# Substitutions in a helical minibinder against FliS

Target, the flagellar secretion chaperone FliS from Dermatophilaceae: MSTQAQLRNRYAREAVATATPAQLLMMLYDRLIKDLNAAETGLGARDIQATHSALIHAQDIVHELSATLDTTLWKEGEALQRLYAWVIEQLIEANMTKDVQFVHNAREVVEPIRDAWHQVASAGVTGQS

Starting binder, 69 residues: MTKEERKKFREALEKAIPNLADAMGKTVFKIAKNNPDPEELEELIEIFKEVLGLFYGMLPEVIEEEKKE

The two are predicted to dock like this:
Amino acid sequence: MSTQAQLRNRYAREAVATATPAQLLMMLYDRLIKDLNAAETGLGARDIQATHSALIHAQDIVHELSATLDTTLWKEGEALQRLYAWVIEQLIEANMTKDVQFVHNAREVVEPIRDAWHQVASAGVTGQS
Amino acid sequence: MTKEERKKFREALEKAIPNLADAMGKTVFKIAKNNPDPEELEELIEIFKEVLGLFYGMLPEVIEEEKKE
């Protein structure tokens, strides 16, 4: 059985050490960013249906990210669960109020984390030769 | 993971941590300008600290794995 420290970091290590879990994680983050872009475009064009569709899909992606965590074995996963919940609240507010600031808030939180995952994933597990 | 892949992962992680910390700091200021509720901002800051700790916590394990090989 792994030590507590090894259990705490297993999610991140497994996501980077194998191509399949890491590629899924990166694909979900990339899809989320695309949905935020689409929501911003829809809000700017006052296209309510495009905005709604993009924000609902974005919420689905964040739920998928949340579902991939195993918080019983990884305490730092609770921080990501709280982050994802916060992001979902911003997306719900964006859709209810049609205020693009909530989409900006979600993007400002998600992009740095996605970039960090890209940096570590590109080091050895996402590239197939 | 090969030894070469672990070394590249460690180097990428060592670079990503300060980049993430800097971006998070900028994010806090951007959101603070538009958030009138300081309790919500304090909650976001605590979440960021814990997420940054997640990336920082990976370093000891990666170094330990390199030593095993």
């Amino acid at each position: 059985m792994s030590t507590q420290a090894q259990l705490r970091n297993r999610y991140a290590r497994e996501a980077v050490a194998t191509a399949t879990p890491a590629q899924l994680l990166m694909m979900l983050y990339d899809r989320l960013i695309k949905d935020l872009n689409a929501a911003e475009t829809g809000l700017g064009a006052r296209d309510i249906q495009a905005t709604h569709s993009a924000l609902i899909h974005a919420q689905d992606i964040v739920h998928e990210l949340s579902a991939t965590l195993d918080t019983t074995l990884w305490k730092e996963g609770e921080a990501l669960q709280r982050l994802y919940a916060w992001v979902i609240e911003q997306l719900i507010e964006a859709n209810m109020t049609k205020d693009v600031q909530f989409v900006h808030n979600a993007r400002e939180v998600v992009e740095p984390i996605r970039d960090a995952w890209h940096q570590v994933a590109s080091a050895g597990v996402t590239g197939q030769s | 993971m090969t030894k070469e892949e672990r070394k590249k992962f460690r180097e990428a992680l060592e670079k990503a941590i300060p980049n993430l910390a800097d971006a998070m700091g900028k994010t806090v200021f951007k959101i603070a300008k538009n958030n009138p509720d300081p309790e919500e901002l304090e909650e976001l800051i605590e979440i960021f600290k814990e997420v940054l700790g997640l990336f920082y916590g990976m370093l000891p394990e990666v170094i330990e794995e390199e030593k095993k090989e």

The site was a largely helical face of FliS. Binder helix 1 ran along target residues Q101 to V120, placing L20 against target P112, I113 and A116, and T27 and K30 against target E108. Binder helix 2 laid L44, I47, F48, V51 and L54 along the target stretch from E76 to W86, while its F55 reached target A116 and W117.

All structures were predicted, and all binding outcomes came from scoring their interfaces rather than from measurement. Each variant was built on and compared with the incumbent, the best design up to that point. Substitutions always refer to the binder.

## The helix 1 face

Variant 1, A16I+N19F, was predicted to bind far more weakly than the starting design. Binder A16 had rested against target Q119, which binder N19 only grazed. The variant could not be placed reliably on the target. Two larger hydrophobic side chains may have crowded this polar residue, although their effects were not separated.

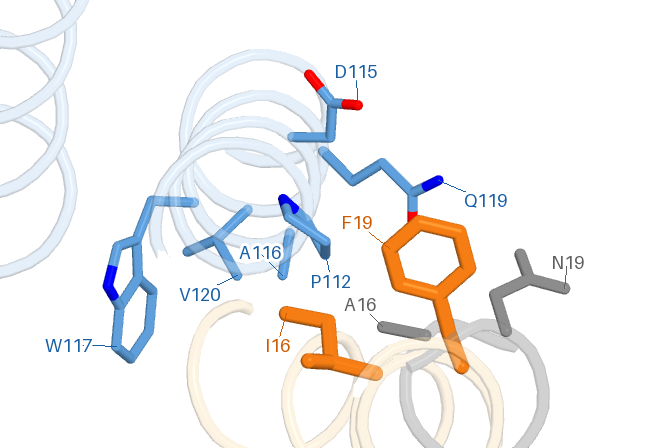
A16I+N19F near target A116, Q119 and V120, with old side chains in gray, new ones in orange and target residues in blue. Dashes in these pictures mark polar contacts in a single prediction; the text goes by what most predictions agree on, which may be fewer bonds.

Variant 2, A23Y+T27N+E43Q+E61H, was far inferior by the score. Binder A23 had sat against target P112, and binder T27 had hydrogen-bonded to the target E108 backbone while touching V109. No dependable complex emerged. A tyrosine in place of a methyl group, or the loss of threonine's compact shape, could have spoiled this close approach.

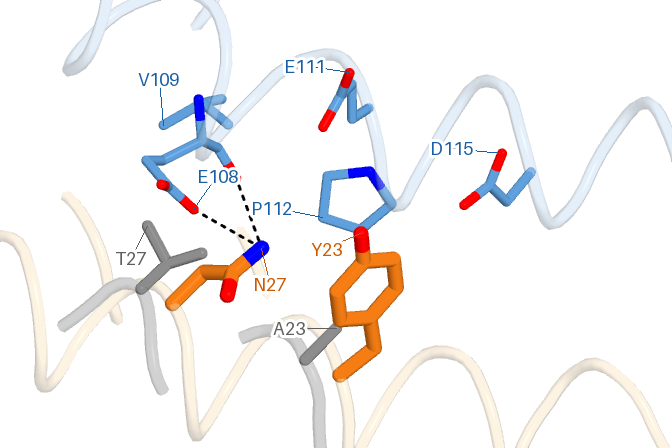
T27N and A23Y beside target E108, V109 and P112.

In variant 3, F9M+M58K was expected to hurt binding. Binder M9 touched target V120 as phenylalanine had, and binder K58 reached target W74 from a position that had lacked a steady partner. Binder A16 and F55 also gained contacts, with target A116 and W74 respectively. These additions perhaps failed to offset a lost aromatic ring or a charge placed near nonpolar surface.

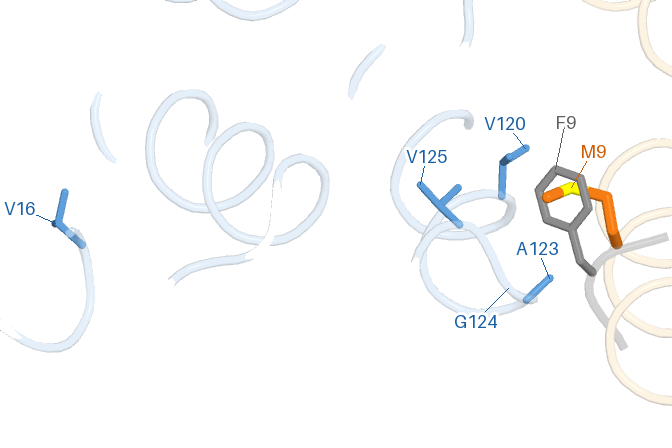
F9M with target V120, A123 and V125.

Variant 4, F9Y+I31M+N34E+M58L, was expected to be a much weaker binder. Binder F9, I31 and N34 had met target V120, N105 and Q101 respectively, so both ends of the helix 1 contact strip changed together. The modelled placement was too uncertain to implicate any one substitution.

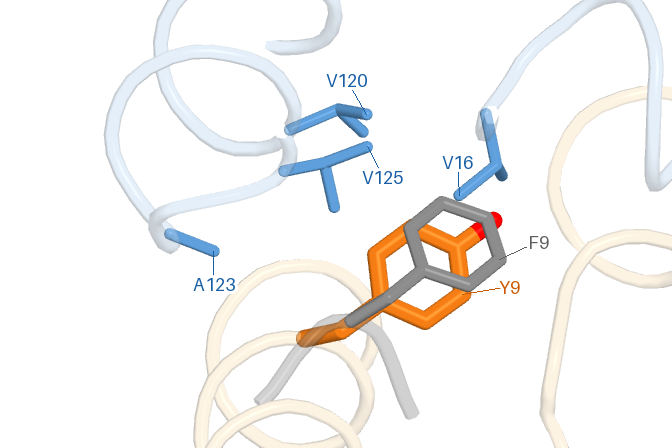
F9Y near target V120, A123 and V125.

## Helix 2 and the surface around target L80

Variant 5, I31Y+V51I+L54A, was predicted to weaken binding greatly. Binder V51 and L54 had jointly covered target L80, also touching A79 and E76 respectively, while binder I31 lay against target N105. No reliable arrangement was obtained. Shortening L54 plausibly uncovered hydrophobic surface, though added bulk at the other two positions may also have mattered.

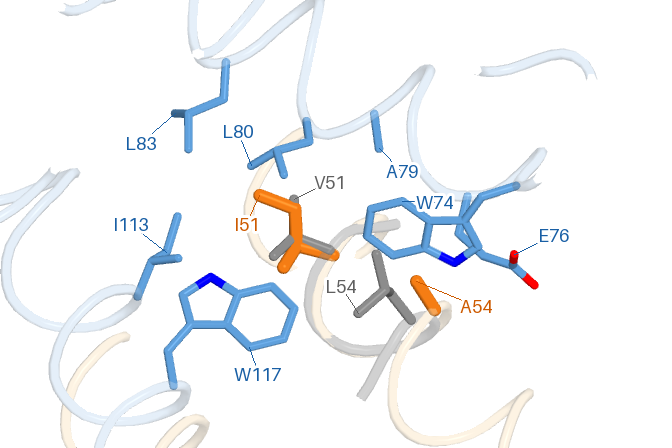
V51I and L54A facing target E76, A79 and L80.

Variant 6 carried F9Y+V51Y+L54H and was also far inferior by the score. It altered the binder's contact with target V120 and replaced both aliphatic side chains over target L80 with rings bearing polar groups. Such rings may have fitted that patch poorly, but there was no trustworthy complex in which to check.

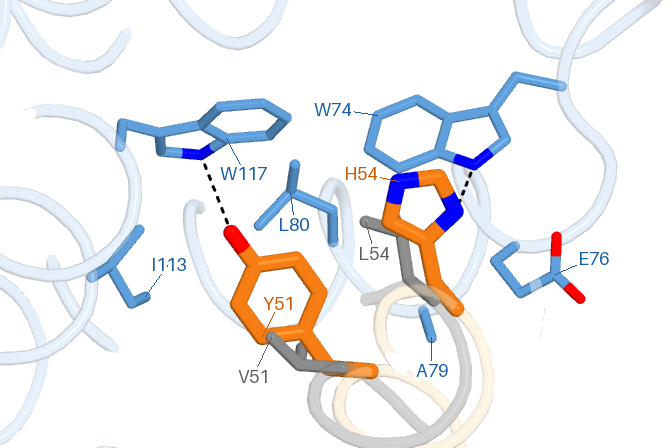
V51Y and L54H among target W74, E76, A79 and L80.

Much weaker binding was predicted for variant 7, K8V+A16I+I47D+E61H. Binder I47 had lain against target R82 and L83, whereas binder K8 and E61 had little or no contact. The variant's position on FliS was unresolved. Aspartate might seem a natural partner for arginine, but burying its charge beside leucine was probably costly. A16I, next to target Q119, remained another possible cause.

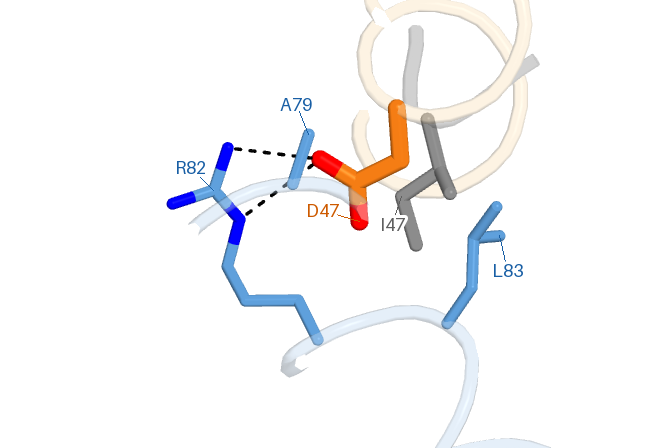
I47D opposite target A79, R82 and L83.

Variant 8, T2L+L41V+E43K+L54M, was predicted to bind more tightly and replaced the starting design as the incumbent. Binder M54 kept leucine's contacts with target E76 and L80 and added W74, consistent with a longer, flexible side chain reaching an aromatic ring. Binder K43 lay against target W86, whereas E43 had only brushed target R82. Binder E40 gained a hydrogen bond to target W86, though it also approached the like-charged target E89. Binder positions 2 and 41 had no steady contacts before or after, and no substitution could be credited alone.

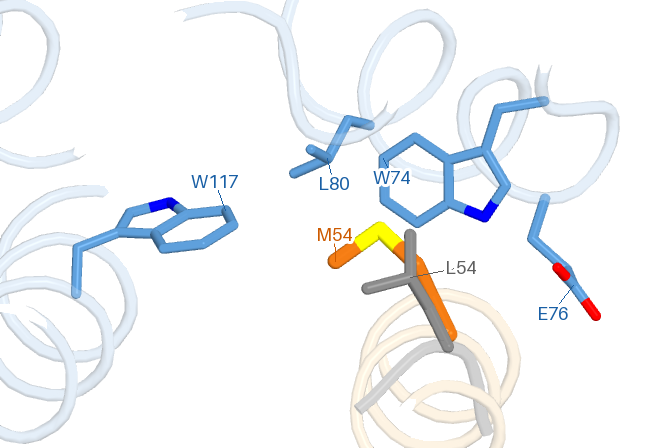
L54M with target W74, E76, L80 and W117.

## The connecting loop and the interface rim

Variant 9 added F9Y+N35Y+Y56E, was superior by the score and became the incumbent. In the binder loop, N35 had scarcely reached target N105, whereas Y35 hydrogen-bonded to target Q90 and leaned on F102. Binder Y9 still met target V120, and position 56 stayed out of contact. Binder E40 gained a backbone hydrogen bond with target W86, while binder N34 and E50 lost their packing against target Q101 and A79 respectively. F9Y, present in variants 4 and 6, was evidently tolerable in this setting.

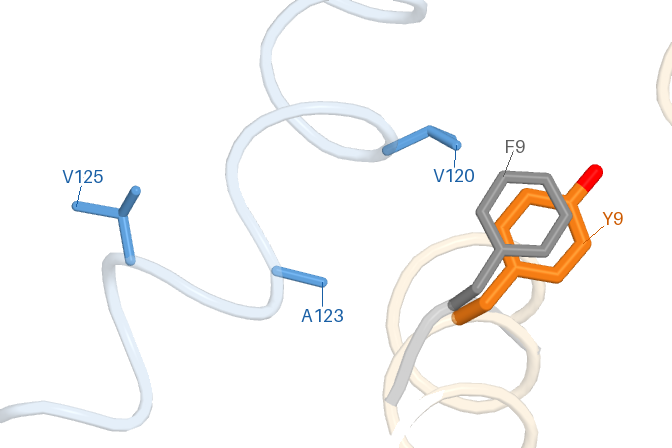
F9Y beside target V120, A123 and V125.

Variant 10, K15E+P60E, was predicted to strengthen binding, and both substitutions were carried forward. Binder position 15 only skimmed target Q119 in either form, and position 60 had no steady partner. Elsewhere, packing was gained between binder L13 and target V120, and between binder M58 and target W117. Removing proline may have steadied the end of helix 2, but the substituted residues' own contacts did not explain the gain.

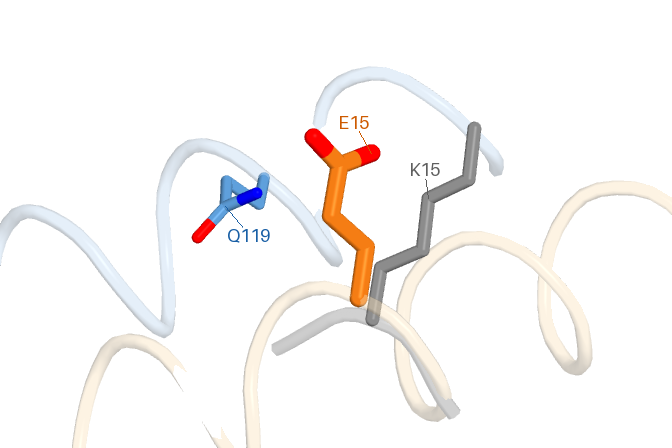
K15E near target Q119.

Variant 11, A16I+K43E+M54L, was expected to be a weaker binder than the new incumbent. Binder M54 had by now engaged both target W74 and W117, and leucine reached neither. Binder E43 retained only a glancing contact with target W86. Although binder I16 added target A116 and V120 to its Q119 contact, binder L20 and L13 lost those same partners, suggesting that the larger residue merely displaced its neighbours.

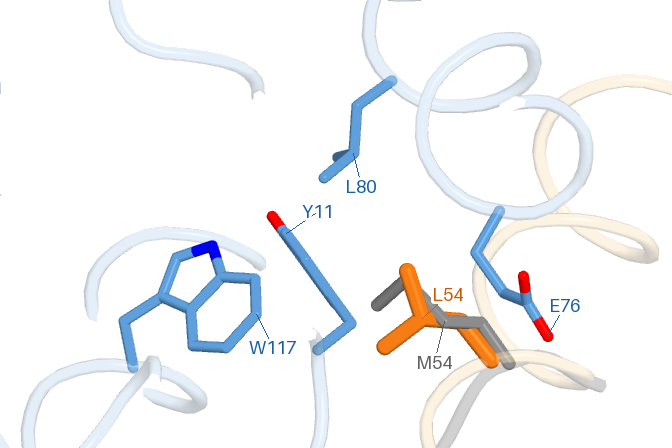
M54L with target E76, L80 and W117, the old binder laid onto the new pose.

## The target helix from E108 to V120

Variant 12, A12V+T27S+F55I, was predicted to bind far more weakly. Binder S27 preserved the hydrogen bond to the target E108 backbone but, lacking threonine's methyl group, lost target V109. Binder I55 made no steady contact where phenylalanine had covered target A116 and W117, and binder M58 also left W117. Binder V12 engaged target Q119, V120 and A123 more fully than alanine had, apparently without compensating.

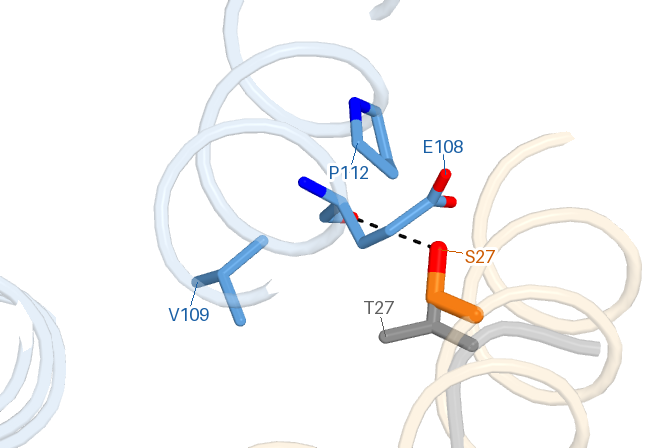
T27S against target E108, V109 and P112.

For variant 13, T27I+Y35N, a large loss of binding was predicted. Binder I27 kept target E108 and V109 and added P112, but had no hydroxyl for the backbone hydrogen bond. Binder N35 gave up tyrosine's contacts with target Q90 and F102. Binder L20 and L44 also lost target A116 and V109 respectively, so the disturbance seemed to extend to both helices.

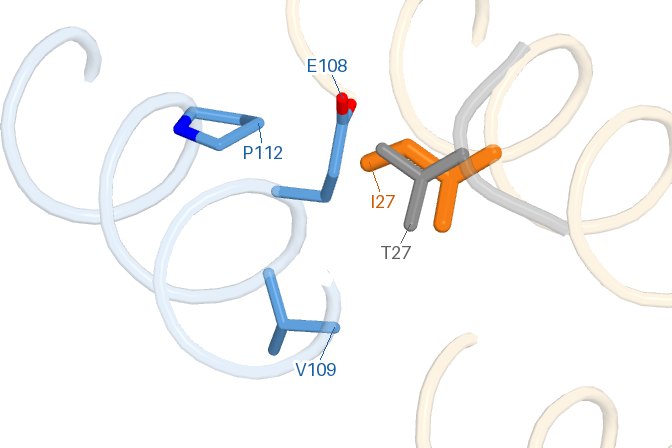
T27I alongside target E108, V109 and P112.

Variant 14, K8F+Y9F+L20M, was inferior by the score. Each altered binder position kept its partners: F8 grazed target A123, F9 met V120, and M20 covered P112, I113 and A116. Binder A16 gained target A116 and binder M54 lost target W117. That loss may have contributed, but the contacts offered no clear explanation.

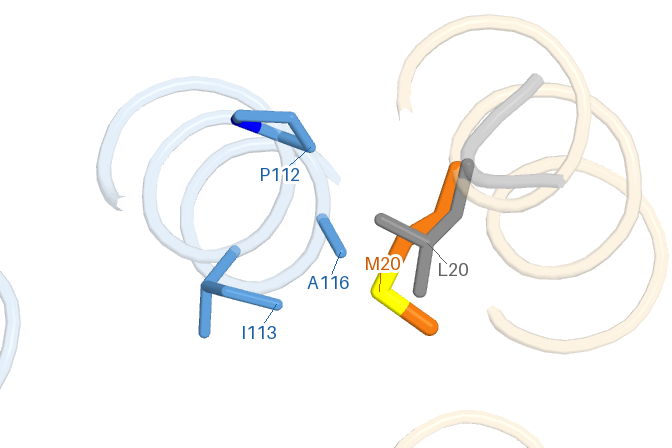
L20M over target P112, I113 and A116.

## Around target W86

In variant 15, K8E+A23V+L44E+E50F was expected to hurt binding severely. Binder L44 had spanned target W86 and V109, and binder E50 had formed a salt bridge with target R82. No convincing bound arrangement was found. Charge in a hydrophobic contact, removal of the ion pair and extra bulk from A23V against target P112 were all plausible causes.

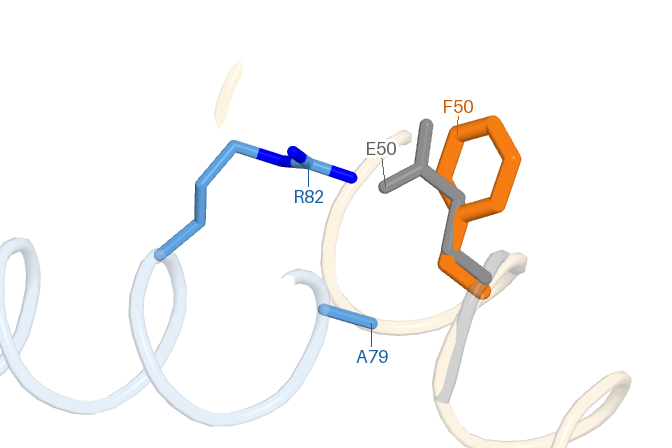
E50F near target A79 and R82, the variant laid onto the earlier design's pose.

Variant 16, I31R+F55L+M58R, was expected to be a far weaker binder. Binder I31 had touched target W86 and N105, while binder F55 and M58 shared target W117. The complex could not be modelled with confidence. Two arginines and a smaller residue at position 55 probably made a poorer nonpolar cover for these tryptophans.

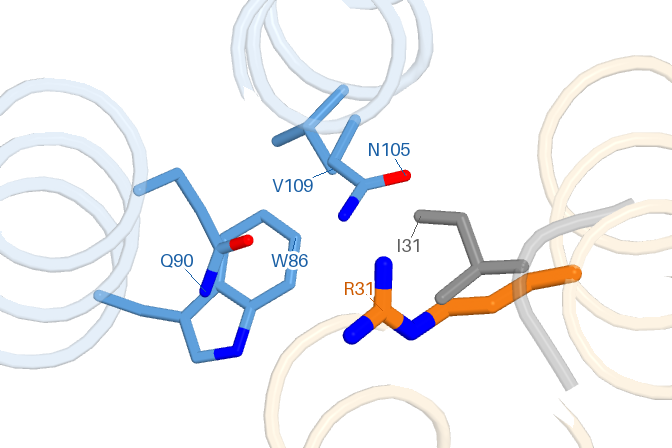
I31R among target W86, Q90, N105 and V109.

Variant 17, E15K+Y35N+K43E, was about level by the score, and the incumbent was retained. Binder N35 lost target Q90 and F102, and binder E40 lost its backbone hydrogen bond with target W86. However, binder N34 regained target Q101, E43 still rested on target W86, and K15 still grazed target Q119. These three reversions were thus tolerated together. By inference, T27I was the likelier cause of the decline in variant 13, and K43E the least likely cause in variant 11.

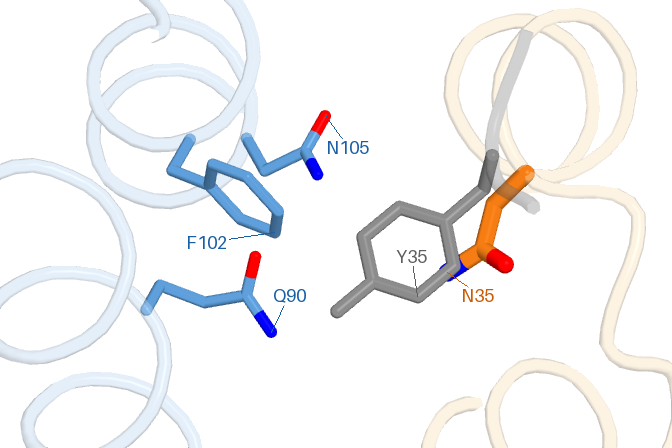
Y35N with target Q90, F102 and N105.

## The whole interface

The best design was variant 10, which carried T2L+F9Y+K15E+N35Y+L41V+E43K+L54M+Y56E+P60E. Its interface was modelled with confidence, and it was predicted to bind far more tightly than the starting design.

Final binder: MLKEERKKYREALEEAIPNLADAMGKTVFKIAKNYPDPEEVEKLIEIFKEVLGMFEGMLEEVIEEEKKE

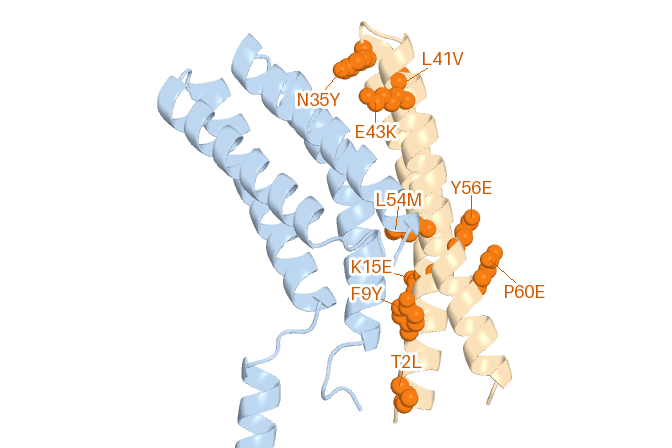
The final complex, with the target in pale blue, the binder in pale orange and side chains that differ from the start as orange spheres.

Because every variant combined substitutions, the preferences at individual positions remained inferences. On binder helix 1, the predictions favored small residues at 16 and 23, leucine at 20 over target P112, I113 and A116, and threonine at 27. Of the residues tried there, only threonine was seen both to hydrogen-bond to the target E108 backbone and to touch V109. Binder K30 and E50 supplied flanking salt bridges to target E108 and R82.

The predictions also favored a continuous hydrophobic surface: binder I31, L44 and I47 around target W86, binder F48 and V51 over target L83, flexible M54 reaching target W74 and W117, and aromatic F55 with M58 against target W117. Binder positions 15, 35 and 43 appeared more permissive, despite the extra contacts of Y35. The changes to avoid were those found in variants predicted to bind more weakly: charge at binder positions 31, 44, 47 or 58, added bulk at 16, 23 or 51, smaller side chains at 54 or 55, and replacement of T27.